User: The target is a MarR family DNA-binding transcriptional regulator from Paenibacillus: MSDLNIDKELTWLISDHMTEYVIAFAKIIDNEVSASQYFILQTIEESGPKTSSELAALLGVSLPAITNLTNKLETKGYVERQVMHEDRRNIRVMITAQGKAIVERMQEKHCKLSESLLTTFSQEEKERLVLAYRKMIQVLKQEAGMQTVDREKAE

The starting design is a 69-residue minibinder: MSSSSSSTIERAGYRGAYYMIQHAKRRGGDEEKFREIADAFRSLFADFVDDLEEFDRSLEEAVEEALDR

Predicted complex (target, then binder):
């Protein structure tokens, strides 16, 4: 059986897809916010107010980087900070109406990116793709978990 | 203050860009494609890197390497 040719082609197509998707996504980023700022806004819109520590953990970045990004978003009027009643040290970042408008605009652009691809597939093809993507994601998570544990002290 | 090494996401950003540029080279891509990839990664990662000048230099080196320069 010549399974090697199919495996090689799939490996190349996965890389082509990732490359073209990254390029396409970067091009829809609005000049009003950076990609990282958009991810912060989307996270808060989807999950509600977050502390800087929670955002840093969710995004896998340093606390100083998150603090800098949220300060920029606050200056633009896209987020604001709220102190919880019981603990002044529990300051949460909230999205504003202007921030929500940015998220909605970027979500619409992102949905258009996917739309033409999805309409080209039959229902049966979509179902097979879901299964294939689930398997690929699971394998990639296993590989990441098996290779290293972050050697820095994590809590 | 920066870590003793690049952050995890900073390293992933450079490695991803390098991989995609080399892949584009193998697929017959040209300088325009390599710079498109580098620009995308700069846009996606700029706010996460501690030393943007060094990150930009690394991206340029990846492009130059793909061009055999």
């Amino acid at each position: 059986m010549s399974d090697l040719n199919i495996d090689k082609e799939l490996t190349w197509l996965i890389s082509d897809h990732m490359t073209e998707y990254v390029i396409a996504f970067a091009k829809i980023i609005d000049n009003e916010v950076s990609a990282s700022q958009y991810f912060i806004l989307q996270t808060i819109e989807e999950s509600g107010p977050k502390t800087s520590s929670e955002l840093a953990a969710l995004l896998g970045v340093s606390l100083p980087a998150i603090t800098n990004l949220t300060n920029k978003l606050e200056t633009k009027g896209y987020v604001e900070r709220q102190v919880m009643h019981e603990d002044r040290r529990n300051i949460r970042v909230m999205i504003t109406a202007q921030g929500k408008a940015i998220v909605e605009r970027m979500q619409e652009k992102h949905c258009k990116l996917s739309e033409s691809l999805l309409t080209t597939f039959s229902q049966e093809e979509k179902e097979r793709l879901v299964l294939a993507y689930r398997k690929m994601i699971q394998v990639l998570k296993q590989e990441a978990g098996m290779q290293t544990v972050d050697r820095e002290k994590a809590e | 203050m920066s870590s003793s090494s690049s952050s995890t996401i900073e390293r992933a950003g450079y490695r991803g860009a390098y991989y995609m540029i080399q892949h584009a080279k193998r697929r017959g891509g040209d300088e325009e494609k390599f710079r498109e990839i580098a620009d995308a990664f700069r846009s996606l990662f700029a706010d996460f890197v501690d030393d943007l000048e060094e990150f930009d230099r690394s991206l340029e080196e990846a492009v130059e390497e793909a061009l055999d320069r």

How does it sit?

Reply: Its first two helices form the interface. Binder M20, I37, A40, F41 and L44 cover a mostly nonpolar stretch from target M18 to A26, bordered by salt bridges, while binder I9 and F48 reach target V61. All structures and effects described here are computed by a prediction model, so real binding may differ.

User: Binder E36, in helix 2, rests against target I23 and forms a salt bridge with K27. Is binding enhanced by E36F?

Reply: No, it is predicted to be greatly diminished, with no reliable placement of the binder. Phenylalanine cannot pair with the lysine and may be too bulky.

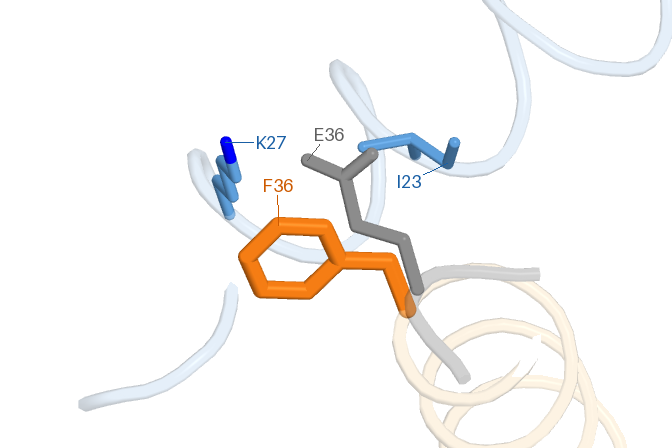
E36F beside target I23 and K27, with the old side chain gray, the new one orange and target residues blue. These views use one predicted model apiece and draw its polar contacts as dashes; the text counts only contacts that most of the models share.

User: Binder S3, in the opening loop, and D39, in helix 2, lack steady target contacts. Briefly: S3L/D39A and binding?

Reply: Essentially no predicted effect. Neither replacement engages the target, and neither is kept.

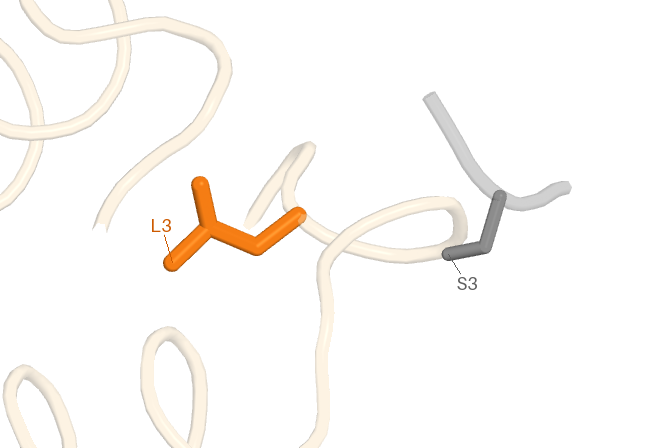
S3L, with the old binder overlaid on the new pose and no target residue close enough to draw.

User: Binder H23, in helix 1, touches target W12, S15 and D16, hydrogen bonding to the last. Does H23V cost us any binding?

Reply: Yes, predicted binding drops, and the binder's position becomes uncertain. Valine cannot supply that hydrogen bond and probably covers less surface.

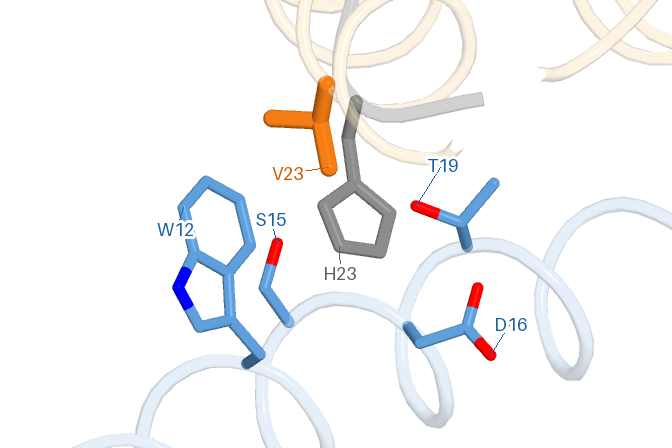
H23V with target W12, S15, D16 and T19.

User: One turn along, binder R27 lies against target W12 and pairs with D16. Is binding enhanced by R27S?

Reply: No, it is essentially unaltered in the prediction. Serine only grazes W12, so the salt bridge appears dispensable. The starting design stays.

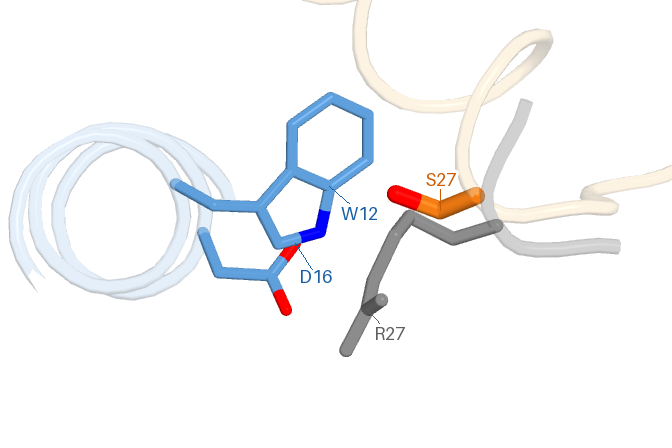
R27S with target W12 and D16.

User: Binder S43, in helix 2, brushes target A26 and A35, while binder L52, in helix 3, has no steady contact. Briefly: S43R/L52E and binding?

Reply: It improves predicted binding, making this the best design so far. R43 adds only a glancing contact with target K27, and E52 adds none, so the contacts leave the gain unexplained.

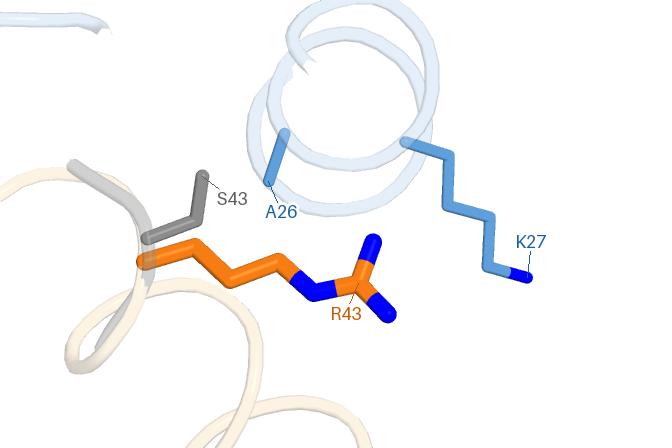
S43R with target A26 and K27.

User: Binder loop residue S5 grazes target S62, and binder F48, in helix 2, nestles among target S36, F39, V61 and L69. Does S5A/F48K cost us anything?

Reply: Yes, much of the predicted binding is lost, and no dependable complex emerges. Placing a charge in that largely hydrophobic pocket is the likelier cause, though neither mutation is isolated.

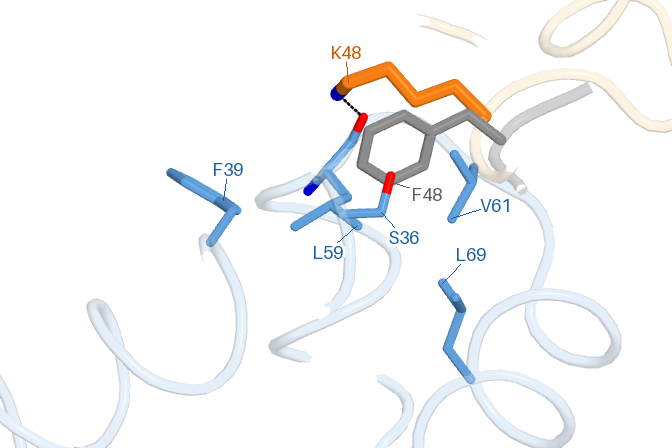
F48K with target S36, F39, L59, V61 and L69.

User: Binder E36 still meets target I23 and K27, and binder A40, one turn along, faces target V22 and I23. Is binding enhanced by E36D/A40V?

Reply: No, modelled binding is sharply diminished, with the binder's placement uncertain. Aspartate may be too short for the salt bridge, valine may crowd the target helix, or both.

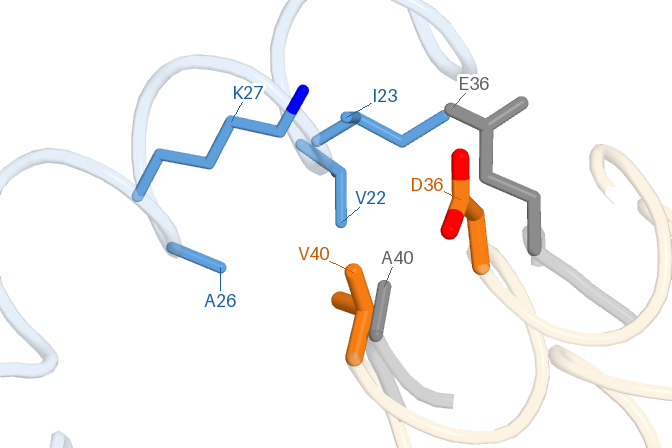
A40V and E36D with target V22, I23, A26 and K27.

User: Along binder helix 2, A40 meets target V22 and I23, R43 skims target A26, K27 and A35, L44 covers target F25 and A26, and F48 fills its pocket. Briefly: A40I/R43L/L44I/F48P and binding?

Reply: It severely impairs predicted binding, leaving no trustworthy arrangement. Proline may distort the helix and the isoleucines may fit poorly, but their effects cannot be separated.

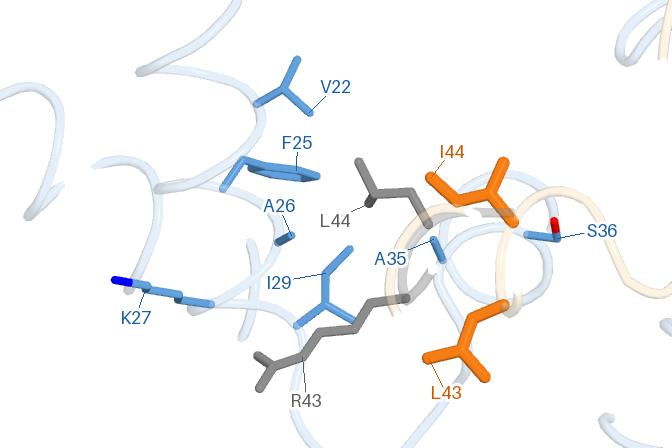
L44I and R43L with target V22, F25, A26, K27, I29, A35 and S36.

User: Binder M20, in helix 1, rests on target T19 and V22. Does M20L cost us anything?

Reply: No, it gains predicted binding and is carried forward. Leucine settles against target M18 instead, and binder D50 gains a hydrogen bond to target S62. The branched, less flexible side chain may seat the binder better.

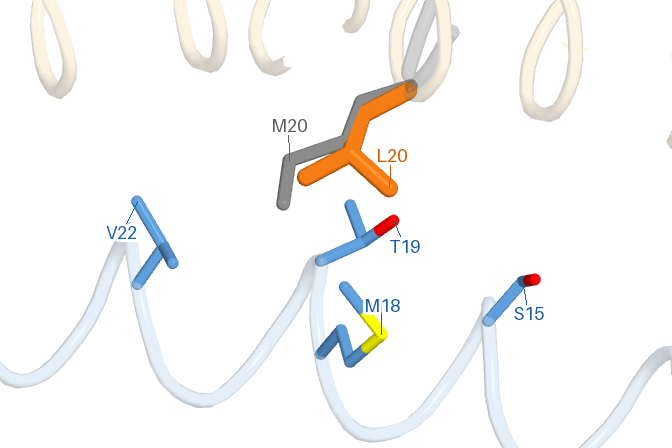
M20L with target S15, M18, T19 and V22.

User: Binder T8, in helix 1, brushes target G60. Binder D47, in helix 2, hydrogen bonds to target S34 and S36 and touches L69. Is binding enhanced by T8R/D47E?

Reply: Yes, it is predicted to be enhanced, and both mutations stay. R8 lies against target G60 and hydrogen bonds to the A57 backbone. E47 keeps S34 and L69, loses S36 and forms a salt bridge with target K72. Binder R43 also bonds to the backbone of target A26. Longer reach may help at either mutated site.

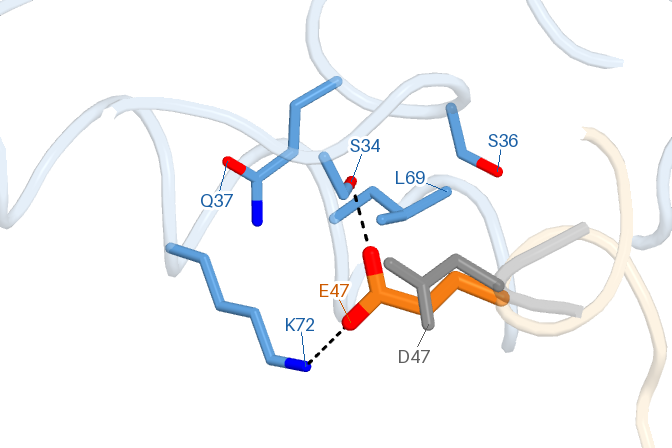
D47E with target S34, S36, Q37, L69 and K72.

User: Binder loop residue S6 has no steady contact, while R43 now hydrogen bonds to the backbone of target A26 and I29. Briefly: S6E/R43S and binding?

Reply: No appreciable effect is expected, so the best design so far stands. E6 stays free and S43 only skims target A26 and A35, suggesting the arginine's bonds contribute little.

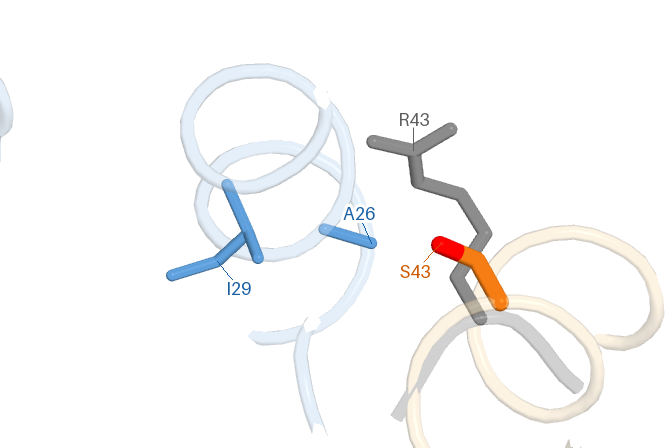
R43S with target A26 and I29.

User: Binder V49, in the loop after helix 2, makes no lasting target contact. Does V49A cost us anything?

Reply: No, computed binding improves, and this becomes the best design so far. Alanine makes no lasting contact either, so the contacts offer no explanation.

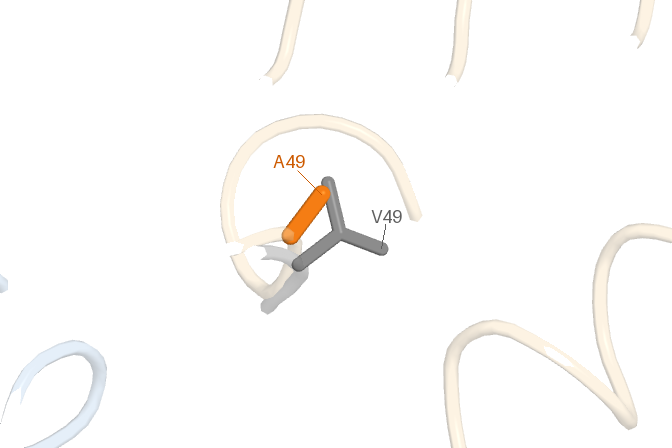
V49A, with no target residue close enough to draw.

User: Binder R8 holds target A57 and G60, while binder R27, E36 and E47 pair with target D16, K27 and K72, respectively. Is binding enhanced by R8Q/R27K/E36W/E47R?

Reply: No, predicted binding falls steeply, and the binder cannot be placed reliably. Losing the acidic partners of target K27 and K72, and putting a positive charge near K72, are plausible contributors.

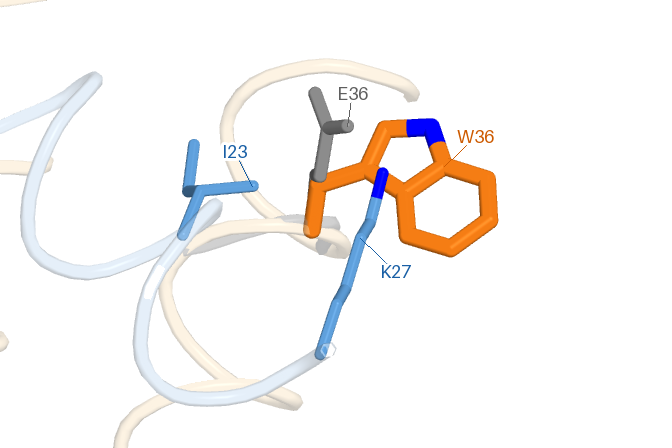
E36W overlaid on the earlier design's pose, with target I23 and K27.

User: In binder helix 1, R26 grazes target W12, and R27 meets target W12 and D16. Binder R43 bonds to target A26, and binder F48 occupies its pocket. Briefly: R26V/R27L/R43A/F48I and binding?

Reply: It greatly impairs modelled binding, with no convincing complex. Earlier designs tolerate serine at 27 and 43, so suspicion falls on losing the aromatic ring, though that is unproven.

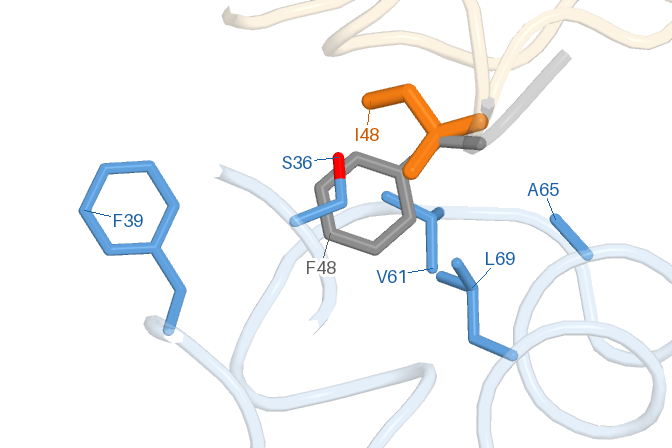
F48I with target S36, F39, V61, A65 and L69.

User: Binder R8 grips target A57 and G60. Binder Y19 (helix 1) and D50 (a loop) hydrogen bond to target S15 and S62, respectively, and binder F41 (helix 2) covers target V22. Does R8V/Y19N/F41I/D50Q cost us anything?

Reply: Yes, predicted binding weakens. V8 keeps only the backbone bond to G60, N19 loses S15, and I41 and Q50 merely brush their partners. These losses probably outweigh a new contact between binder L20 and target T19.

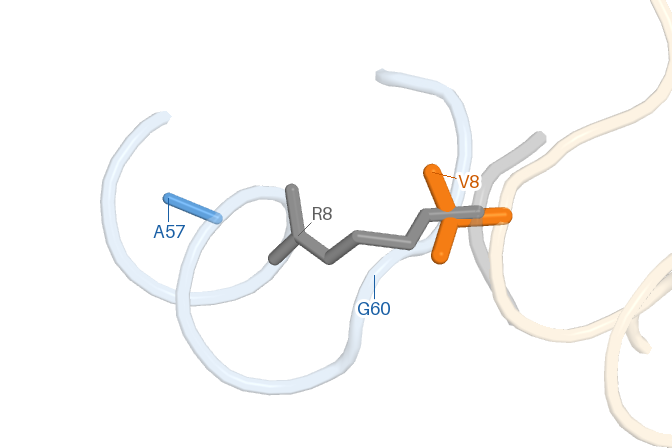
R8V with target A57 and G60.

User: Binder K25, in helix 1, and D68, in the tail, have no steady target partners. Is binding enhanced by K25L/D68A?

Reply: No, it is expected to be essentially unaltered. Both replacements remain out of steady contact and are not kept.

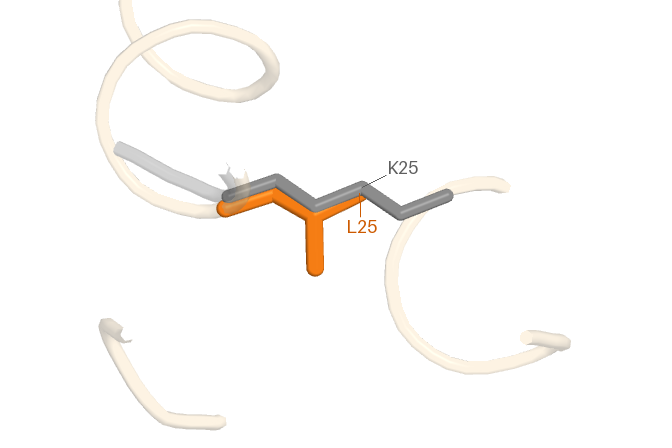
K25L, with no target residue near enough to show.

User: In binder helix 2, E36 pairs with target K27, A40 faces target V22 and I23, R43 bonds to target A26, and F48 sits among target S36, F39, V61 and L69. Briefly: E36F/A40M/R43Y/F48V and binding?

Reply: It heavily impairs predicted binding, and the binder has no dependable position. E36F alone is already damaging in the starting design; crowding at 40 and an underfilled pocket at 48 may add to the loss.

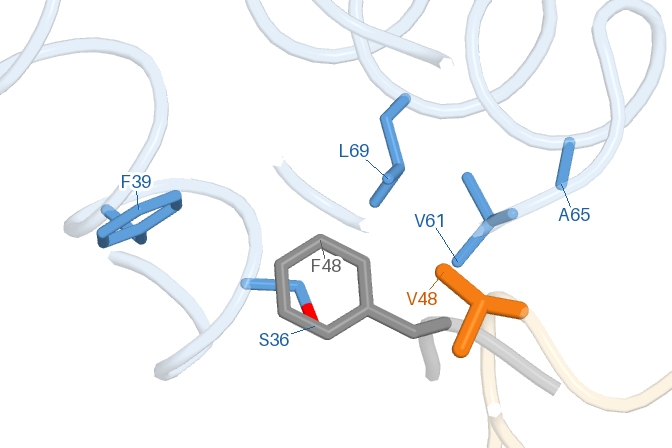
F48V with target S36, F39, V61, A65 and L69.

User: Binder I9, in helix 1, touches target G60 and V61 and shares a backbone hydrogen bond with G60. Binder S3 (opening loop), G13 (helix 1) and V63 (helix 3) lack steady contacts. Does S3L/I9L/G13A/V63I cost us anything?

Reply: No, it gains predicted binding, and the set is kept. L9 retains V61 and the backbone bond, while the other replacements stay unengaged. Binder S7 gains a hydrogen bond to the backbone of target G60, and binder F48 reaches target I40. Alanine may steady the helix better than glycine, but no single mutation can be credited.

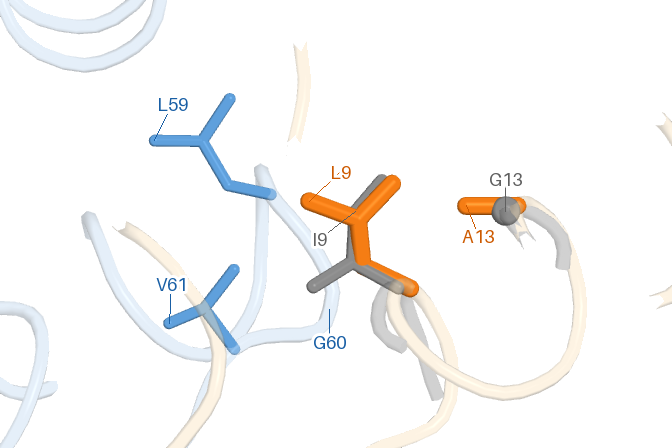
I9L and G13A with target L59, G60 and V61.

User: Which design is best overall?

Reply: That last one, which is predicted to bind far better than the start, with a confidently modelled interface. It carries S3L/T8R/I9L/G13A/M20L/S43R/D47E/V49A/L52E/V63I.

Its sequence is: MSLSSSSRLERAAYRGAYYLIQHAKRRGGDEEKFREIADAFRRLFAEFADDEEEFDRSLEEAIEEALDR

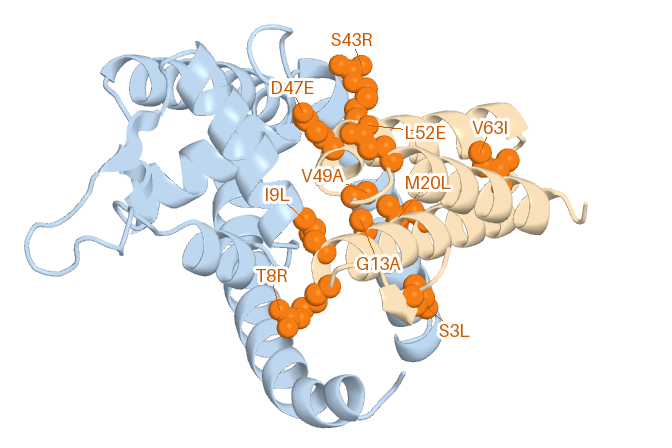
The whole final complex, with the target pale blue, the binder pale orange and side chains that differ from the start as orange spheres.

User: What does this target want from a binder?

Reply: The predictions favor a nonpolar binder face against target M18 to A26: leucine at 20, a small alanine at 40, and hydrophobic I37, F41 and L44. They also favor phenylalanine at 48, in the pocket lined by target F39, V61 and L69. Around that face, they prefer glutamates at binder 36 and 47 opposite target K27 and K72, histidine at 23 bonding to target D16, and hydrogen bonds from binder residues 7 to 9 to the backbone of target G60. Binder positions 27 and 43 tolerate serine.

They disfavor designs that replace binder E36 or H23, enlarge A40, or trade F48 for a charged or smaller residue. Much of this, including the preferences at 40, 47 and 48, is inferred from mutations made in combination.